Designing a nanobody against a YCII-related protein

The target is a YCII-related domain-containing protein from Paraburkholderia.

Target sequence: MNLSDSARLLLRQMLQKPLYVVVRVPNDMSRFDELIEDHLKWAIAAEGRGELFASGPFFDERGEPGTSGGMSILRATSIEEVQTILSDDPFIQEKVYTASIRKWLLMEGGITVNLRFADRSYTLE

Starting nanobody, numbered sequentially along the chain: EVQLVESGGGLVQAGGSLRLSCVASGITIGNNWMAWYRQPPGNERDWVATINPGATRYADSVKGRFTVSRDNAKNTLYLQMNSLEPEDTATYYCWDDDNEIWGQGTLVTVSS

Computed backbone of the complex, before any changes:
Amino acid sequence: MNLSDSARLLLRQMLQKPLYVVVRVPNDMSRFDELIEDHLKWAIAAEGRGELFASGPFFDERGEPGTSGGMSILRATSIEEVQTILSDDPFIQEKVYTASIRKWLLMEGGITVNLRFADRSYTLE
Amino acid sequence: EVQLVESGGGLVQAGGSLRLSCVASGITIGNNWMAWYRQPPGNERDWVATINPGATRYADSVKGRFTVSRDNAKNTLYLQMNSLEPEDTATYYCWDDDNEIWGQGTLVTVSS
């Protein structure tokens, strides 16, 4: 890669956190309704273990979420580890979805958190 | 200077056990995501196990035989290896995923 010195400086200043993007691709949706609750429990548990950075479903062509696959961003130390994390997901176990996995470097973006002491609340922007 | 130093490798007969240690200096491993990898002779490094604050994970080839753990008071990561097989022969490396640092490696040879 032939980067200018100014480009190298910009990249050095950025967050460079390796993560894994997992795209869930519809395969056999016949058991979706049966398995969705257990899938959500898997996701909540993975979040609690620090393995799930972000996740959610895609919208379908009618504007409804939930049945056209989804995306999860995982933290793991290798792609094989990602596969072991996914092997516990009921949607993967029962082939409701298949998984496409790519390593991804988180570099830029952000969220703003506003904290209010008076009511112990927050908002995200 | 920041270092990870593995030890505990050696020659062992099939069916035997070894415990590897990875001592960190210049950093505190604390709640860092730590991993073991191994490199068989003439091959690439393969992931073996990961420990994070909420979980441990293992490659399928070592599940039930290997256990990763840590002792934060000693700033040390461990790999307990039981029921060793000749296919486990490799140089074993410690990896700190938060700091992106490799250890120097410790050789494990499993003879039949």
């Amino acid at each position: 890669m032939n980067l200018s010195d100014s480009a190298r400086l910009l990249l050095r200043q950025m967050l460079q956190k390796p993560l894994y993007v997992v795209v869930r691709v519809p395969n056999d949706m016949s058991r979706f309704d049966e398995l969705i609750e257990d899938h959500l429990k898997w996701a909540i548990a993975a979040e609690g273990r620090g393995e799930l950075f972000a996740s959610g479903p895609f919208f379908d062509e009618r504007g409804e979420p939930g049945t056209s696959g989804g995306m999860s961003i995982l933290r793991a130390t290798s792609i094989e580890e990602v596969q072991t994390i996914l092997s516990d997901d009921p949607f993967i176990q029962e082939k409701v979805y298949t998984a496409s996995i790519r390593k991804w470097l988180l570099m830029e973006g952000g969220i703003t958190v506003n904290l209010r002491f008076a009511d112990r609340s927050y908002t995200l922007e | 200077e920041v270092q990870l130093v593995e030890s505990g490798g050696g020659l062992v007969q099939a069916g035997g056990s070894l415990r590897l240690s990875c001592v960190a200096s210049g950093i505190t491993i604390g709640n860092n995501w730590m991993a073991w990898y191994r490199q068989p002779p003439g091959n690439e490094r393969d992931w073996v196990a990961t420990i994070n604050p909420g979980a441990t994970r293992y490659a399928d080839s070592v599940k039930g035989r290997f256990t990763v753990s840590r002792d934060n008071a000693k700033n040390t990561l461990y790999l307990q290896m039981n029921s060793l097989e000749p296919e486990d022969t490799a140089t074993y490396y410690c990896w700190d995923d938060d700091n992106e640092i490799w250890g120097q490696g410790t050789l494990v040879t499993v003879s039949s």

Nobody has measured binding here; every structure and effect described is a computed prediction.

Step 1. The mutations are Asn52→Ile and Ala55→Leu, in the binder's CDR2. Asn52 grazes the target's Arg49 and Glu51, and Ala55 rests against Arg49. When you put this pair into the binder, predicted affinity falls sharply. No reliable bound pose emerges, perhaps because branched, greasy side chains fit poorly beside these charged residues. The starting sequence remains the working design.

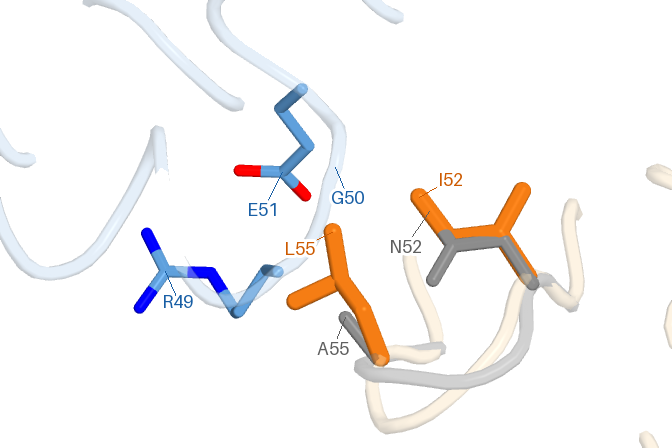
Asn52→Ile and Ala55→Leu are overlaid on the earlier pose near the target's Arg49 and Glu51, with old side chains gray, new ones orange and target residues blue. In every panel, a dashed line is a polar contact in that particular model; the text goes by what most predictions agree on, which may be fewer bonds.

Step 2. Next come Gly54→Tyr and Ala55→Ser, at CDR2 positions that respectively brush and lean on the target's helical Arg49. Carrying both, the modelled complex appears far more stable than the working design. Tyr54 lies against the target's Arg49 and Gly50, while Ser55 hydrogen-bonds to the Arg49 backbone. The binder's Asn52 and Thr56 also gain hydrogen bonds to that arginine. Added ring surface and polar anchoring probably share the credit, and both mutations are kept.

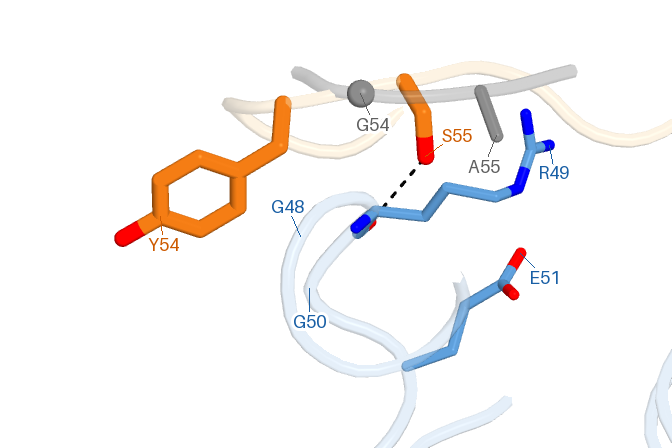
Gly54→Tyr and Ala55→Ser are shown with the target's Gly48 through Glu51.

Step 3. Ser55→Thr alters that backbone-bonding serine, and Asp98→Phe replaces a CDR3 residue that forms a salt bridge with the target's Arg75. Once these are in the sequence, affinity is expected to be much lower. The binder has no dependable placement. Phenylalanine cannot supply the charge, and threonine's extra methyl may crowd the loop. Neither is kept.

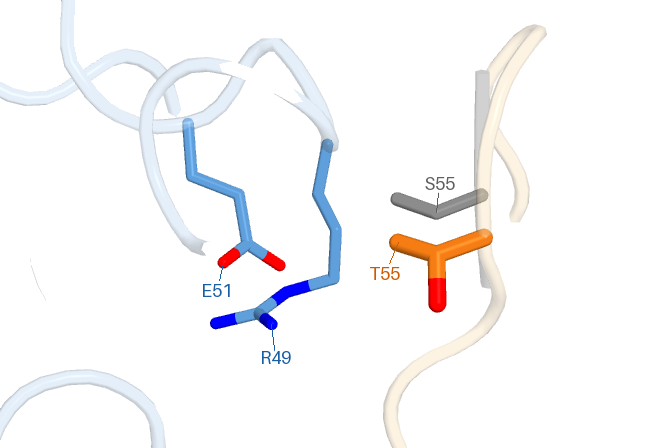
Ser55→Thr is shown with the target's Arg49 and Glu51.

Step 4. Tyr54→Trp enlarges the ring lying on the target's Arg49 and Gly50. Arg57→Gly removes a CDR2 side chain that forms salt bridges with the target's Glu51 and Asp88 and lies against Glu81, Ile85 and the like-charged Arg49. With these in the binder, computed affinity drops steeply. No convincing complex forms, and the pair is discarded. Losing the arginine's charge and reach is a plausible cause, though tryptophan may contribute.

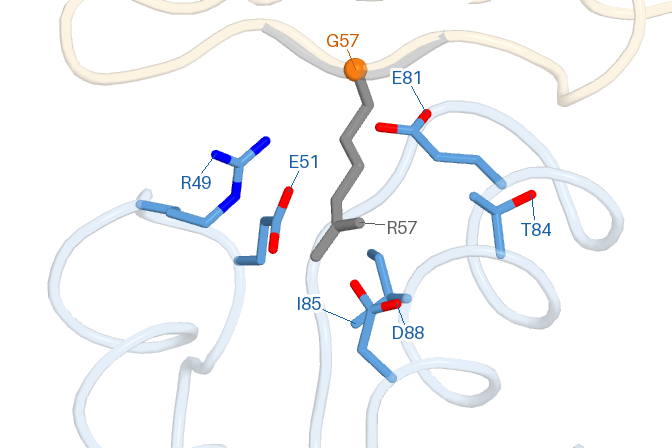
Arg57→Gly is overlaid on the earlier pose beside the target's Glu51, Glu81, Ile85 and Asp88.

Step 5. Tyr54→Phe takes the hydroxyl off the same ring, and Tyr58→Trp enlarges a CDR2 residue that only skims the target's Thr84. The predicted complex appears about as stable as the working design. Phe54 still covers the target's Arg49 and Gly50, and Trp58 stays peripheral. This suggests that the ring at 54 matters more than its hydroxyl. The working design is unchanged.

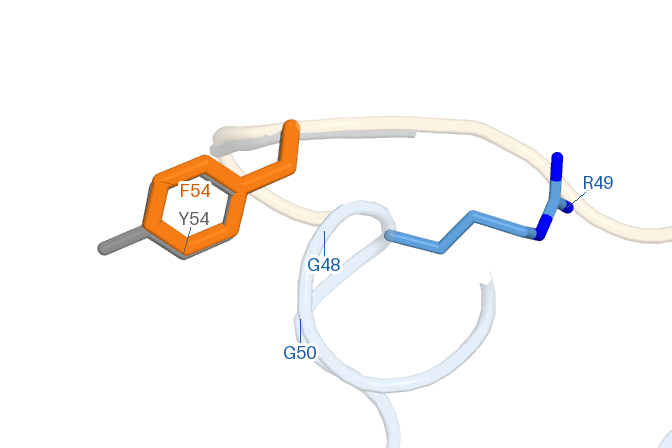
Tyr54→Phe is shown with the target's Gly48, Arg49 and Gly50.

Step 6. Arg57→Lys keeps the positive charge facing the target's Glu51 and Asp88. Asp97→Phe replaces a CDR3 residue that pairs with the target's Arg75 and touches Thr77. Once both are in place, predicted affinity is far lower. The pose is too uncertain to read, but the loss of an acid beside the target's Arg75 and lysine's shorter reach could each matter. Both are dropped.

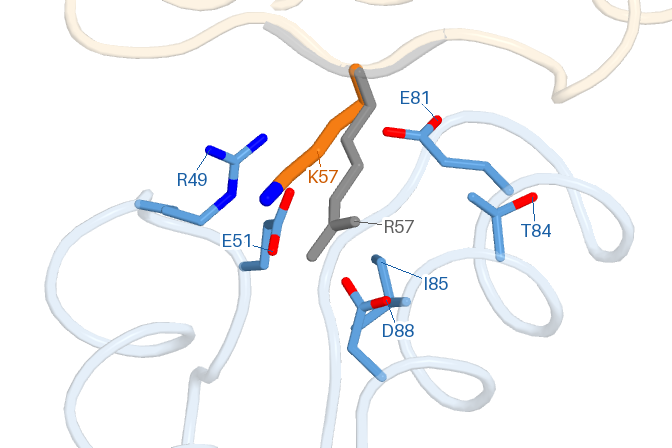
Arg57→Lys is overlaid on the earlier pose near the target's Glu51, Glu81 and Asp88.

Step 7. Arg57→Lys now comes with Tyr54→Asp, which puts an acid where the ring meets the target's Arg49 and Gly50. When you make these mutations, modelled affinity falls a long way. Lys57 retains the salt bridge to the target's Glu51 but not to Asp88. Asp54 touches Arg49 without forming a salt bridge and loses Gly50, and the binder's Thr56 gives up its hydrogen bond to Arg49. A suitable charge seems insufficient without a suitable shape, and the pair is set aside.

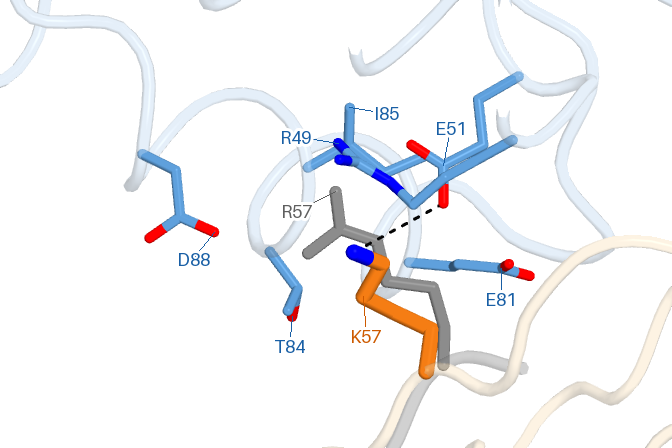
Arg57→Lys is shown with the target's Arg49, Glu51, Glu81, Thr84, Ile85 and Asp88.

Step 8. Thr50→Pro changes a CDR2 residue that hydrogen-bonds to the target's Thr77 and Glu81, and Ser55→Tyr changes the one bonded to the Arg49 backbone. Carrying them, the computed complex appears much less stable than the working design. No binding mode can be trusted. Proline cannot donate hydrogen bonds and may distort the backbone, while a rigid ring may not fit at 55. Neither goes forward.

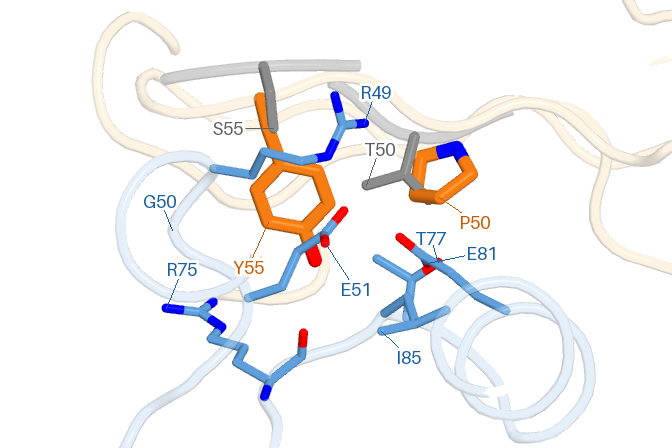
Thr50→Pro and Ser55→Tyr are overlaid on the earlier pose near the target's Arg49, Glu51, Thr77 and Glu81.

Step 9. Tyr54→Trp and Ser55→Val alter neighbors that both sit on the target's Arg49. Once they are in the sequence, expected affinity is much lower. The prediction settles on no clear pose, and both are rejected. Valine lacks serine's hydroxyl and branches near the backbone as threonine does, which may be the trouble. Tryptophan has again appeared only in company, so its own effect is unknown.

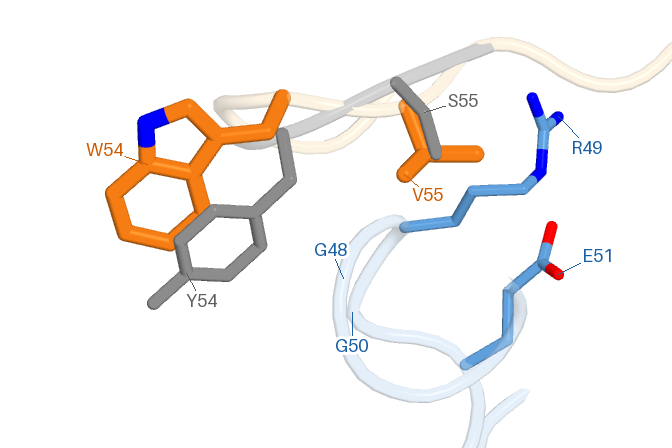
Tyr54→Trp and Ser55→Val are shown on the earlier pose with the target's Gly48 through Glu51.

Step 10. Trp33→Asn shrinks a CDR1 residue that lies on the target's Gly50 and Arg75, and Asp98→Tyr replaces a charged partner of Arg75. With this pair in the binder, predicted affinity falls heavily. Asn33 makes only glancing contact, and Tyr98 has no lasting hold on the target. The binder's Asp97 also loses its salt bridge to Arg75, and its framework Trp47 loses a hydrogen bond to the target's Thr77. The grip on this target loop seems to loosen as a whole, and the working design stands.

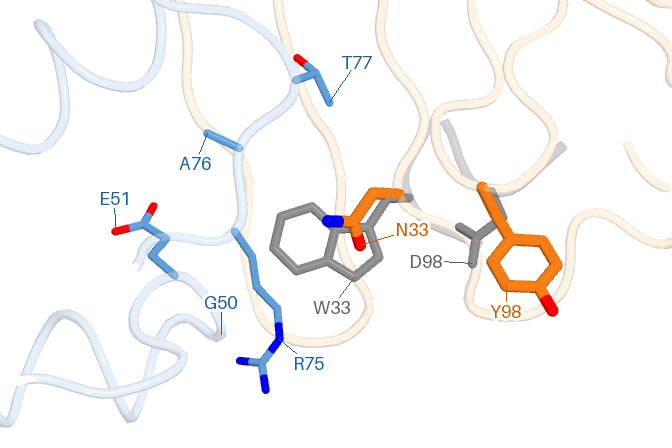
Trp33→Asn and Asp98→Tyr are shown with the target's Gly50, Arg75 and Thr77.

Step 11. Thr50→Tyr enlarges the residue bonded to the target's Thr77 and Glu81, and Asp97→Ser removes a charge paired with its Arg75. The modelled complex appears far less stable than the working design. It has no well-defined pose. Tyrosine probably cannot place its hydroxyl where threonine does, and serine cannot form a salt bridge. Neither is retained.

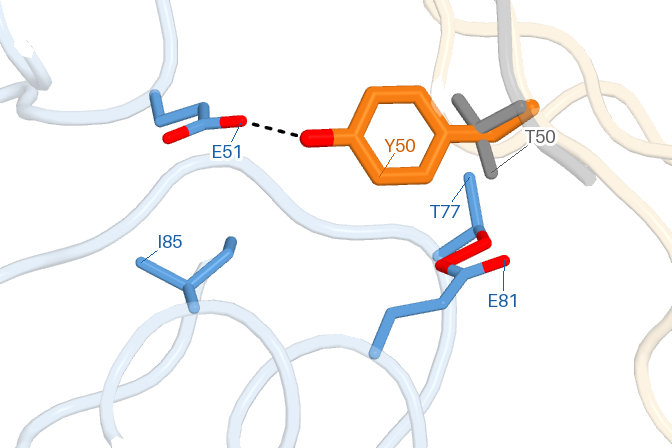
Thr50→Tyr is shown with the target's Glu51, Thr77, Glu81 and Ile85.

Step 12. Ser55→Arg replaces the serine bonded to the target's Arg49 backbone, and Ala59→Lys lengthens a CDR2 residue with no consistent target contact. Once these are in the sequence, predicted affinity is higher. Arg55 gives up the serine's hydrogen bond but still lies along the target's Arg49, and it forms salt bridges with Glu51 and Glu81. Lys59 pairs with the target's Glu80, although the binder's Asp46 now sits near that acid too. Long, flexible, positive side chains likely suit this acidic surface. Their shares cannot be separated, and both join the working design.

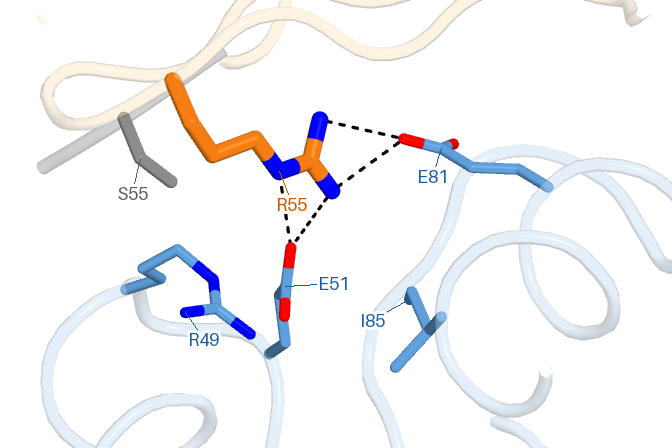
Ser55→Arg is shown with the target's Arg49, Glu51, Glu81 and Ile85.

Step 13. Trp33→Asp replaces the ring now covering the target's Gly50, Glu51 and Arg75, while Asp98→Gln neutralizes a partner of Arg75. When you introduce both, computed affinity falls sharply. No credible pose remains, and they are discarded. An acid at 33 presumably cannot replace the broad ring surface and may repel the target's Glu51.

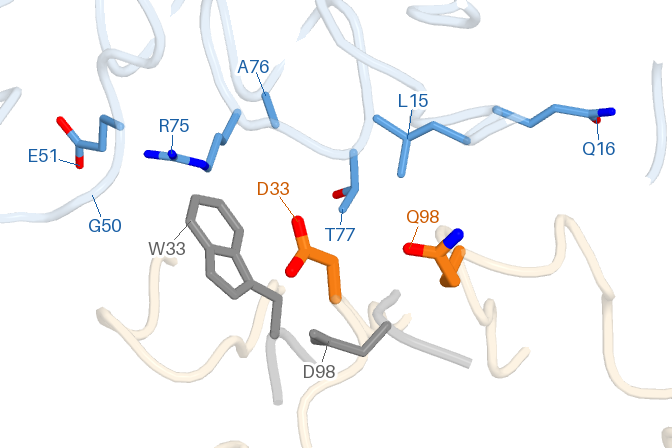
Trp33→Asp and Asp98→Gln are shown with the target's Gly50, Glu51, Arg75 and Thr77.

Step 14. Arg57→Trp replaces the side chain that pairs with the target's Glu51 and Asp88 and now also hydrogen-bonds to the Thr84 backbone. Asp97→Ser again removes a partner of the target's Arg75. Carrying these, the predicted complex appears much less stable than the working design. Its geometry is unresolved, plausibly because charge pairing is lost in both CDR2 and CDR3. The pair is dropped.

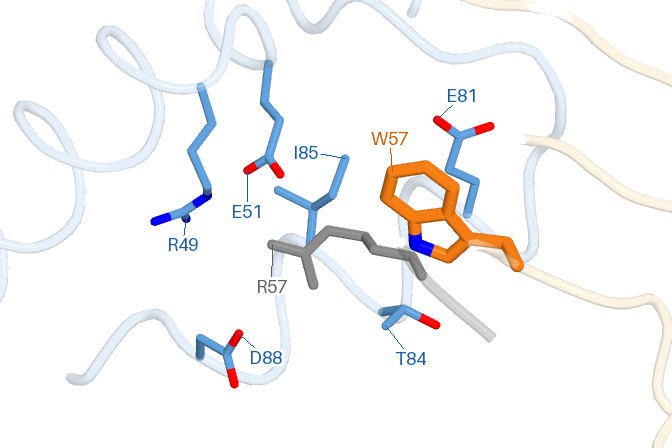
Arg57→Trp is shown with the target's Glu51, Glu81, Thr84 and Asp88.

Step 15. Trp33→Tyr puts a smaller ring over the target's Gly50, Glu51 and Arg75, and Arg57→Thr shortens the residue spanning its Glu51 and Asp88. Once both are present, affinity is expected to be far lower. Tyr33 holds only the target's Arg75, and Thr57 touches only Thr84, with no salt bridge. Both replacements seem too small to cover the original sites, and neither is kept.

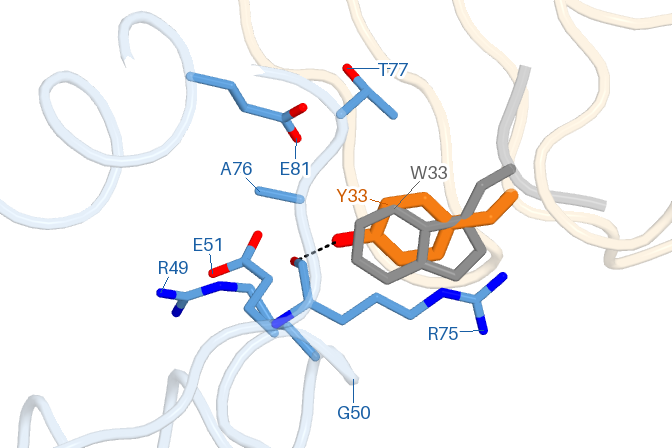
Trp33→Tyr is shown with the target's Gly50, Glu51, Arg75 and Thr77.

Step 16. Tyr58→Gly removes a side chain that skims the target's Thr84, and Asp98→Tyr again replaces an acid paired with its Arg75. When you put these into the binder, predicted affinity falls, though less steeply than in step 10. Tyr98 finds no stable contact, Gly58 remains marginal, and the binder's Trp33 slips off the target's Glu51. The missing salt bridge is a likely cause, but glycine may also loosen CDR2. The working design stays.

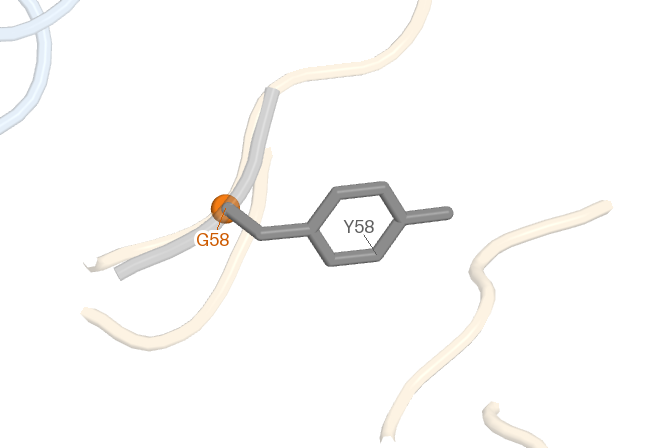
Tyr58→Gly is shown, with no target residue near enough to draw.

The best design overall is the one from step 12, which differs from the start by Gly54→Tyr, Ala55→Arg and Ala59→Lys. It is predicted to bind far better than the starting nanobody, with a confidently modelled interface.

Final sequence: EVQLVESGGGLVQAGGSLRLSCVASGITIGNNWMAWYRQPPGNERDWVATINPYRTRYKDSVKGRFTVSRDNAKNTLYLQMNSLEPEDTATYYCWDDDNEIWGQGTLVTVSS

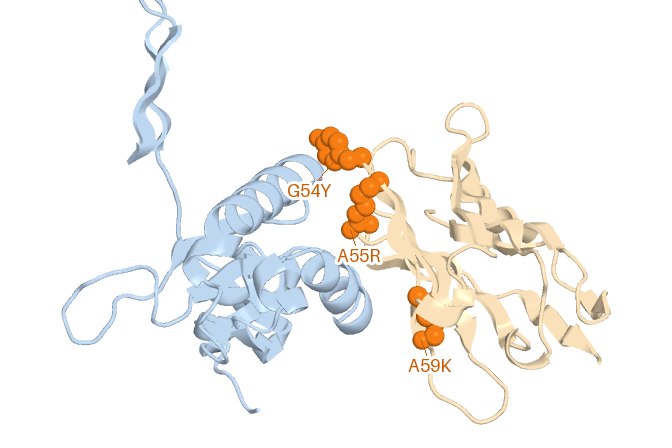
The whole final complex is shown with the target pale blue, the binder pale orange and the side chains changed from the start as orange spheres.

The predictions favor a binder that matches two differently charged patches. The target's acidic patch of Glu51, Glu80, Glu81 and Asp88 suits long, positive side chains: arginine at binder positions 55 and 57, and lysine at 59. The target's Arg75 suits the binder's Asp97 and Asp98. Around these charges, the favored designs keep Trp33 across the target's Gly50, Glu51 and Arg75, and tyrosine or phenylalanine at 54 against its Arg49. The binder's Thr50 and the framework residues Tyr37 and Trp47 hydrogen-bond to the target's Thr77, although those framework positions were never varied.

The predictions argue against shrinking Trp33, neutralizing Asp97 or Asp98, putting proline or tyrosine at 50, or replacing Arg57, even with lysine. At 55, serine and arginine appear in improved designs, whereas branched and aromatic side chains appear only in poorer ones. Because every step pairs mutations, these preferences for individual positions remain inferences.